A tryptophan on a helix near the C-terminus was the landmark of the site on this target, an AAA+ superfamily ATPase from Gammaproteobacteria, or possibly one domain of it. The binder was a nanobody. Every structure and every verdict on binding came from computation, not measurement.

Target sequence: MPLVIEQDDRLWGVEVKKVASVQSKDGRGLARLAEQAGPSWQGGILLYTGTNTLRLEDIPSAFAVPMDQLWNKDIR

Starting nanobody: QVQLQESGGGLVQAGGSLRLSCAASGRTFRILAMGWFRQAPGKEREFVAAIFWDEDSTYDADSVKGRFAISRDNAKNTVYLQMNSLKPEDTAVYYCAALIAIVKGGGLEIKDYWGQGTQVTVSS

The two are predicted to dock like this:
Amino acid sequence: MPLVIEQDDRLWGVEVKKVASVQSKDGRGLARLAEQAGPSWQGGILLYTGTNTLRLEDIPSAFAVPMDQLWNKDIR
Amino acid sequence: QVQLQESGGGLVQAGGSLRLSCAASGRTFRILAMGWFRQAPGKEREFVAAIFWDEDSTYDADSVKGRFAISRDNAKNTVYLQMNSLKPEDTAVYYCAALIAIVKGGGLEIKDYWGQGTQVTVSS
Repeated sequence: MPLVIEQDDRLWGVEVKKVASVQSKDGRGLARLAEQAGPSWQGGILLYTGTNTLRLEDIPSAFAVPMDQLWNKDIR
Repeated sequence: QVQLQESGGGLVQAGGSLRLSCAASGRTFRILAMGWFRQAPGKEREFVAAIFWDEDSTYDADSVKGRFAISRDNAKNTVYLQMNSLKPEDTAVYYCAALIAIVKGGGLEIKDYWGQGTQVTVSS
């Protein structure tokens, strides 16, 4: 199930899948959330194990993002 | 904003076990994932294990698979790294890291936060 982030009637979704290639079924949770949120939907992210950031065509304002792009190697 | 506090490091003999803890505190935030990285002297920092807040999905580095286990406490923003069958090669500073979702400027931003590290030393 996607993680839901809500602020001031605005909604975002984040979902995680252990897949290197995104198929339409992988975004079903985000798609359902977007439909339920209606006008409140602002966008979503599908974190996956692939290498490229991809647009999720069936979901408004949603992208598949590689997990490793989010971890920072810099340490103070 | 967000502070990460590691604990549980120390000196242990090879074959032994340690349990690391990391507690996240600070302003209201949405945790997406927490995990552990480590850095031995003269080496680059490497990924050890992570747990995501979705369905508690876990990921482990091959070098620790079967020996280390990451878990979390649902009542607290705290993760644990159970380290078993420790080897001298596991000697490193272990850093807790978190991925936090923040709404900023009308959009969603994901930021990483890091603890100060805790030393784990495995003697032969």

Residues were numbered sequentially along each chain, not by an antibody scheme. At the start, the binder's Ala33, Phe37, Ala50, Ala97 and Leu99 surrounded that tryptophan, target Trp71, while CDR3 also covered the target's strand residues Ile5, Trp12 and Ile45. Each step made one or two swaps in the parent, the best nanobody so far, and was compared with it.

Step 1 made Arg30→Glu and Leu32→Ser in CDR1, and the variant ranked lower. Arg30 had rested on target Ile5 and Leu32 on target Val14. Loss of hydrophobic cover was a plausible cause, but the new complex could not be modelled reliably, and the swaps were not separated.

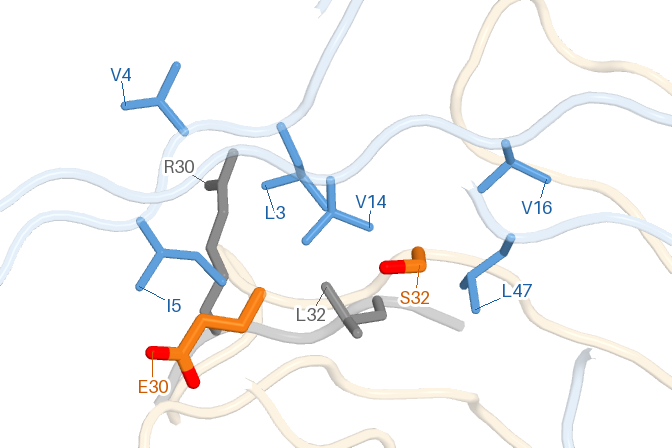
Arg30→Glu and Leu32→Ser near target Ile5 and Val14, with old side chains gray, new ones orange and target residues blue. Here and below, any dashes link polar atoms that lie close in one sampled model; the discussion ignores those that don't recur across predictions.

In step 2, Phe29→Asp in CDR1 was predicted to strengthen binding and was carried forward. Phe29 had made no consistent contact, and the aspartate only grazed target Leu3. The benefit may have been indirect, since binder Leu32, Tyr59 and Leu108 gained packing on target Leu47, Thr49 and Val14, respectively.

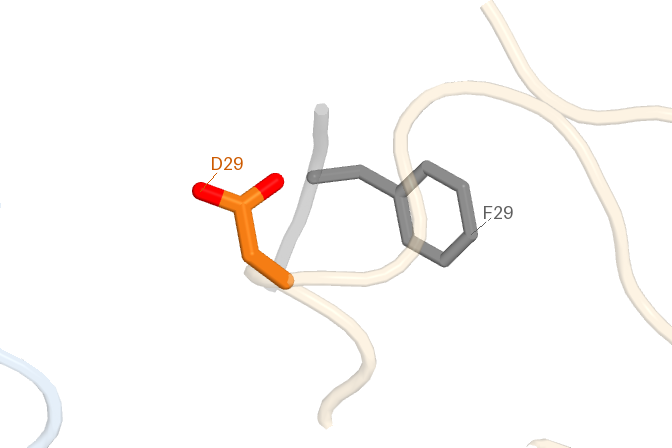
Phe29→Asp, with the old binder laid onto the new pose and no target residue close enough to draw.

Step 3, Phe52→Ser in CDR2, increased predicted affinity and gave the next parent. The ring had lain against target Val16, Lys18 and Met67, whereas serine kept only Val16. Lost contacts did not explain a gain, although the ring may have crowded this part of the site.

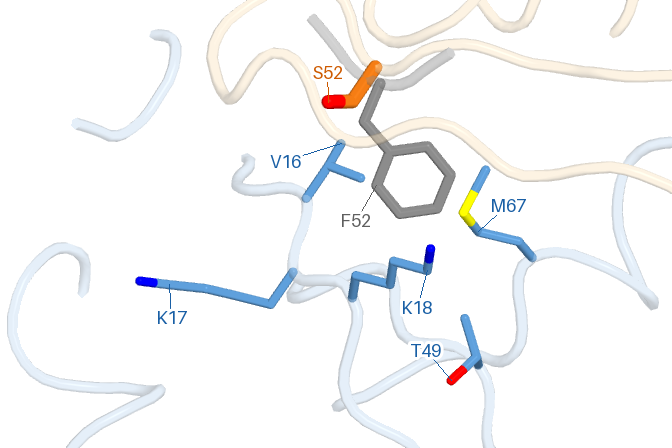
Phe52→Ser beside target Val16, Lys18 and Met67.

With Lys111→Glu in CDR3, step 4 left predicted affinity essentially unchanged, and the parent was retained. Neither side chain engaged the target steadily, which probably made the charge reversal harmless. Binder Leu99 picked up a contact with target Met67, to no evident benefit.

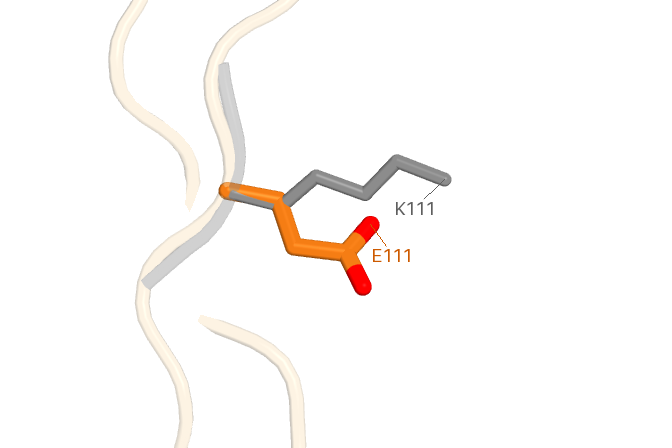
Lys111→Glu, with no target residue near enough to be shown.

Asp112→Tyr in CDR3, step 5, was predicted to weaken binding greatly. Aspartate had skimmed target Leu70 and Trp71, while tyrosine packed against both and against target Asp74. However, binder Leu99 lost its contact with target Trp71, and binder Asp54 came near the like-charged target Glu15. The ring may have won its contacts at the expense of better ones.

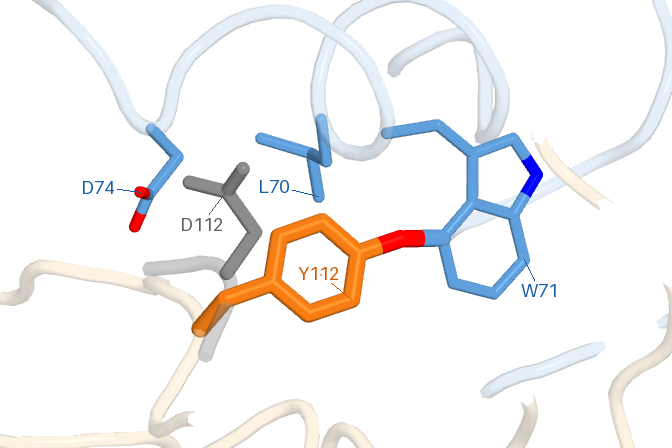
Asp112→Tyr with target Leu70, Trp71 and Asp74.

Step 6 paired Gly35→Leu in CDR1 with Gly107→Ile in CDR3 and ranked lower. Leucine pressed on target Trp71, which Gly35 had scarcely reached, and isoleucine lost the faint contact of Gly107 with target Trp12. Crowding or reduced backbone freedom could have been responsible, at either position.

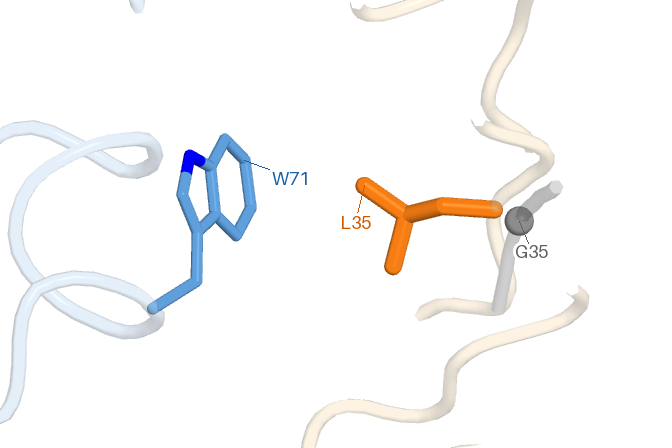
Gly35→Leu next to target Trp71.

Predicted affinity decreased sharply in step 7, with Val103→Phe and Asp112→Ser. Phenylalanine extended the valine's contact with target Trp12 to target Ile5 and Gln7, and serine hydrogen-bonded to the backbone of target Trp71. Meanwhile, binder Arg30, Leu32 and Arg45 came away from target Ile5, Leu47 and Ile75, suggesting that local gains disturbed the wider fit.

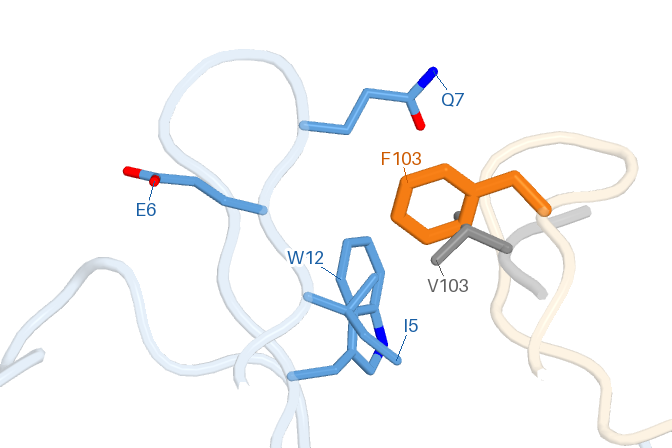
Val103→Phe among target Ile5, Gln7 and Trp12.

Gly107→Pro, in step 8, was predicted to diminish binding. The glycine's light contact with target Trp12 disappeared, as did the packing of binder Arg45 on target Ile75. Together with step 6, this suggested that the loop needed glycine's flexibility or small size here.

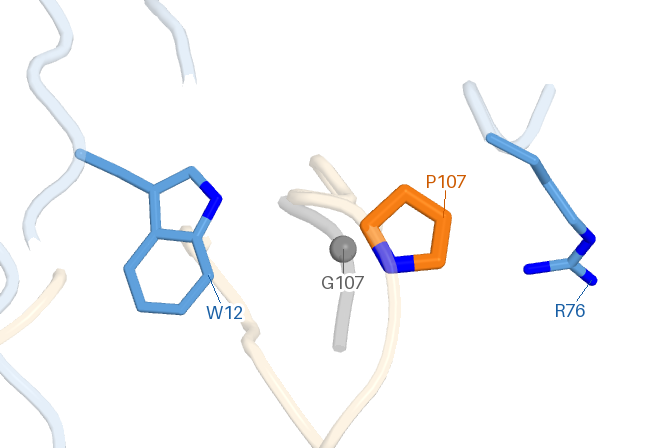
Gly107→Pro with target Trp12 and Arg76.

Step 9 combined Ala33→Phe in CDR1 with Thr58→Ser in CDR2 and ranked far lower. Ala33 had sat just within reach of target Met67 and Trp71, and the Thr58 backbone had hydrogen-bonded to target Lys18. No dependable pose emerged. Serine could make the same backbone bond, so the bulky ring was the likelier cause, though it was not tested alone.

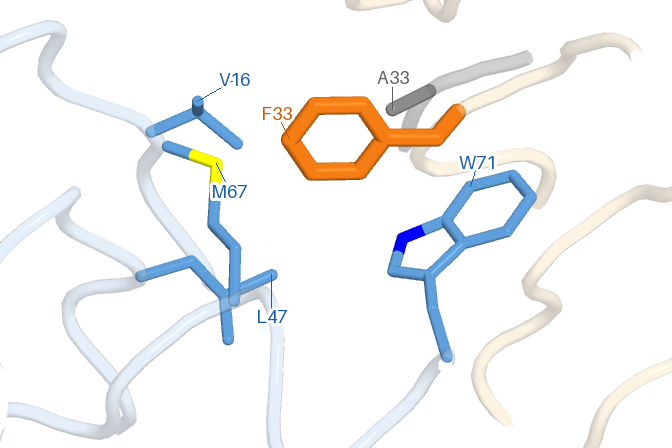
Ala33→Phe near target Val16, Leu47, Met67 and Trp71.

In step 10, Gly106→Asp and Asp112→Tyr were together predicted to weaken binding markedly. Position 106 stayed at the fringe of target Arg10 and Trp12, and this time the tyrosine found no stable contact. Binder Asp54 again approached target Glu15, and binder Leu108 left target Val14. Given step 5, the tyrosine could have accounted for the decline by itself.

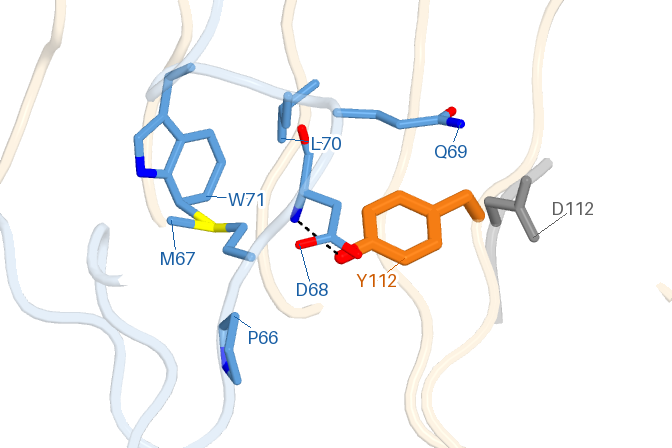
Asp112→Tyr alongside the target stretch from Pro66 to Trp71.

Step 11 introduced Leu108→Ile in CDR3, and predicted affinity decreased. Both isomers packed on target Trp12 and Ile45, but isoleucine traded target Val14 for Ile5. Binder Leu32 and Arg45 also lost their hold on target Leu47 and Ile75. This hydrophobic patch appeared sensitive to where the side chain branched.

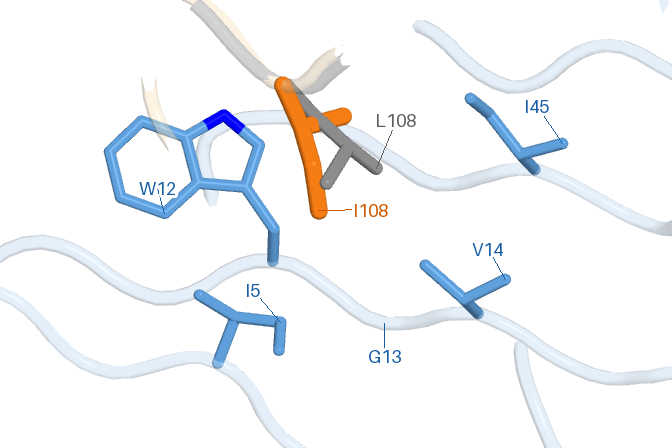
Leu108→Ile amid target Ile5, Trp12, Val14 and Ile45.

The Asp112→Gly variant of step 12 ranked far below the parent. Marginal contacts with target Leu70 and Trp71 gave way to an equally marginal one with target Asp74, too little to explain the result. Glycine may have loosened the base of CDR3.

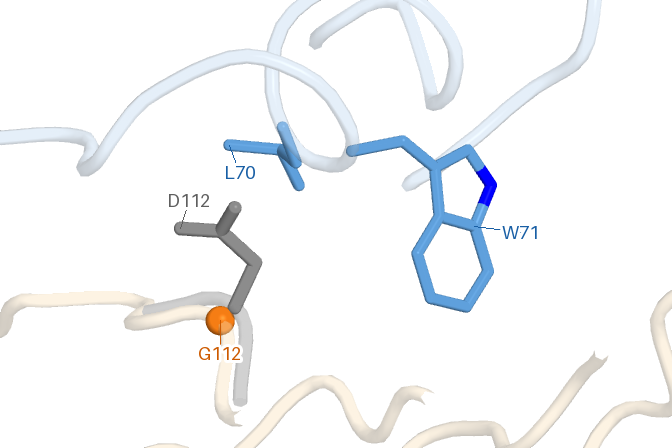
Asp112→Gly beside target Leu70 and Trp71.

Tyr59→Thr in CDR2, step 13, was predicted to diminish binding severely. Tyrosine had packed against Lys18 and Thr49 in the target's loops, whereas threonine only brushed Lys18. An aromatic ring offers a broad face to a lysine's aliphatic stem, and threonine was probably too short to replace it.

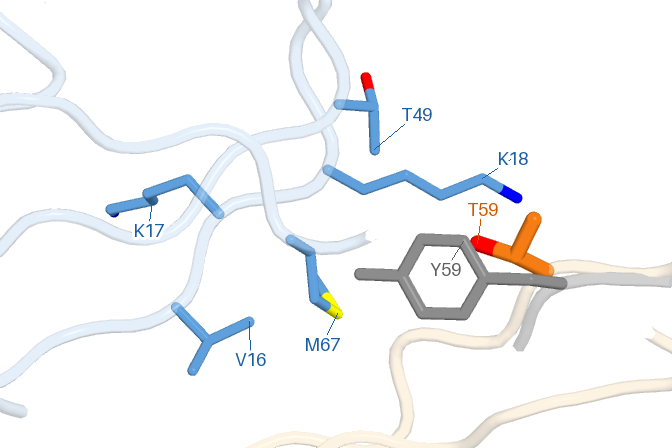
Tyr59→Thr near target Lys18, Thr49 and Met67.

Step 14 joined Glu55→Arg in CDR2 to Leu99→Phe in CDR3, and predicted affinity decreased steeply. Glu55 had formed a salt bridge with target Lys17, despite lying near the acidic target Glu15, while arginine made no lasting contact. Phenylalanine kept the leucine's partners, target Leu70 and Trp71, but the nanobody shifted on the target. Either the broken salt bridge or the extra bulk could have been to blame.

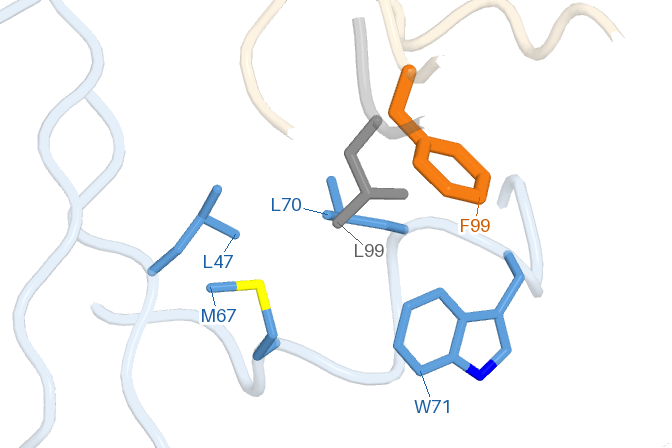
Leu99→Phe with target Leu47, Met67, Leu70 and Trp71.

In step 15, Ala101→Val in CDR3 ranked much lower. Alanine had lightly touched target Leu3, Ile5 and Val14, and valine packed on the latter two. The contacts did not explain the drop, though a branched side chain may have fitted poorly so close to the strands.

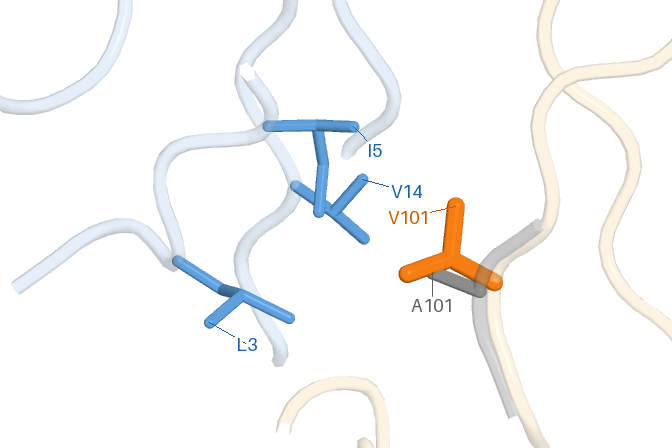
Ala101→Val facing target Leu3, Ile5 and Val14.

Leu32→Tyr and Leu99→Ile, made together in step 16, were predicted to weaken binding substantially. Leu32 had nestled among target Leu3, Val14 and Leu47, and Leu99 against target Leu70 and Trp71. The variant could not be placed with confidence. One or both hydrophobic sites presumably preferred leucine's shape.

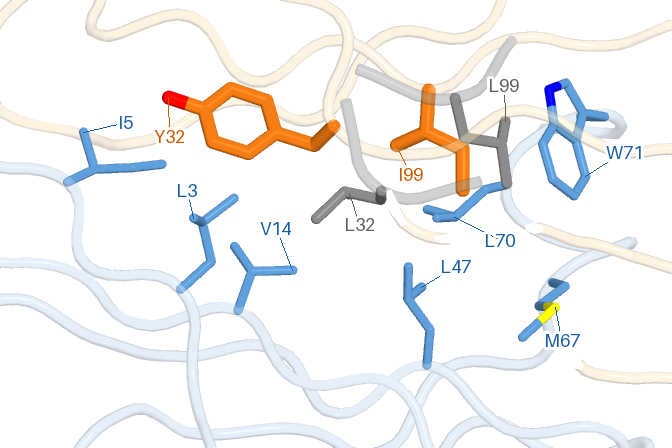
Leu32→Tyr and Leu99→Ile with target Leu3, Val14, Leu47, Leu70 and Trp71.

Step 17, Ser57→Asp in CDR2 with Asp112→Ala, was predicted to boost binding, and both swaps were kept. Position 57 still packed on target Lys18, where a negative charge might be favorable, although no salt bridge appeared. Alanine grazed target Leu70 and Asp74, possibly easing repulsion from the latter without tyrosine's bulk or glycine's looseness. Binder Glu55 also gained a hydrogen bond to the backbone of target Met1. Neither swap could be credited alone.

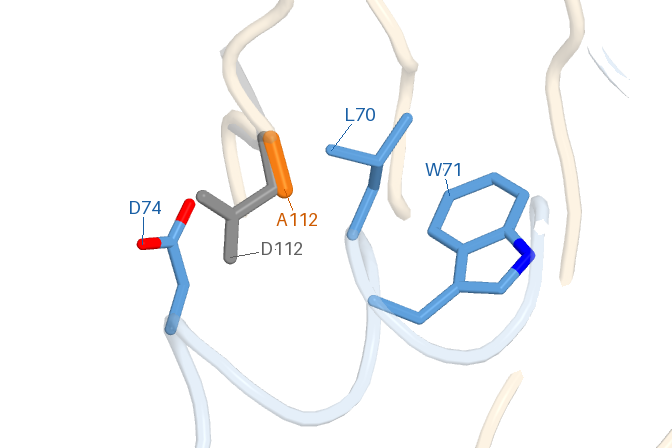
Asp112→Ala near target Leu70, Trp71 and Asp74.

With Gly35→Ile, step 18 ranked far lower than the new parent. Glycine had made only glancing contact with target Trp71, and the variant yielded no trustworthy pose. Along with the leucine of step 6, this suggested that a large side chain here intruded on the tryptophan's space.

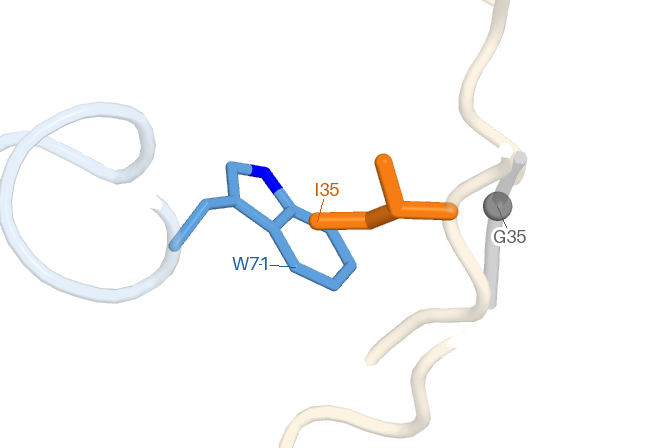
Gly35→Ile beside target Trp71, with the variant laid onto the parent's pose.

The best design overall came from step 17. It carried Phe29→Asp, Phe52→Ser, Ser57→Asp and Asp112→Ala, ranked far higher than the start, and had a confidently predicted interface.

Final nanobody: QVQLQESGGGLVQAGGSLRLSCAASGRTDRILAMGWFRQAPGKEREFVAAISWDEDDTYDADSVKGRFAISRDNAKNTVYLQMNSLKPEDTAVYYCAALIAIVKGGGLEIKAYWGQGTQVTVSS

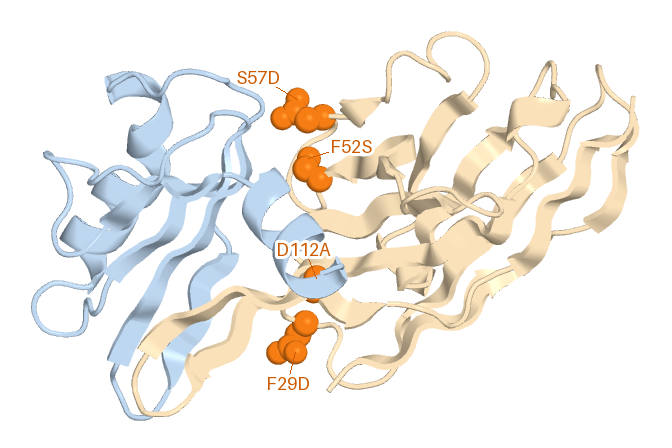
The whole final complex, with the target pale blue, the binder pale orange and side chains that differ from the start as orange spheres.

The predictions favored a closely fitted hydrophobic surface. Binder Phe37, Ala97 and Leu99 enclosed target Trp71, with Ala33 and Gly35 apparently leaving it room, while framework Phe37, Arg45 and Trp114 met target Ile75. The aliphatic binder residues Leu32, Val103, Leu108 and Ile110 covered the target's strands around Trp12, Val14, Ile45 and Leu47. At target Lys18, the preferred arrangement was an aromatic binder Tyr59, accompanied by Asp57 and a backbone hydrogen bond from Thr58.

Elsewhere on the binder, the predictions favored aspartate over phenylalanine at 29, a small serine at 52, alanine at 101 and glycine at 107. At 112 they accepted alanine, tested only alongside Asp57, and penalized tyrosine and glycine. They argued against shortening Tyr59, changing the branching of Leu108 and, above all, enlarging the small residues facing target Trp71 or the strands, where added contact repeatedly came with lower predicted affinity.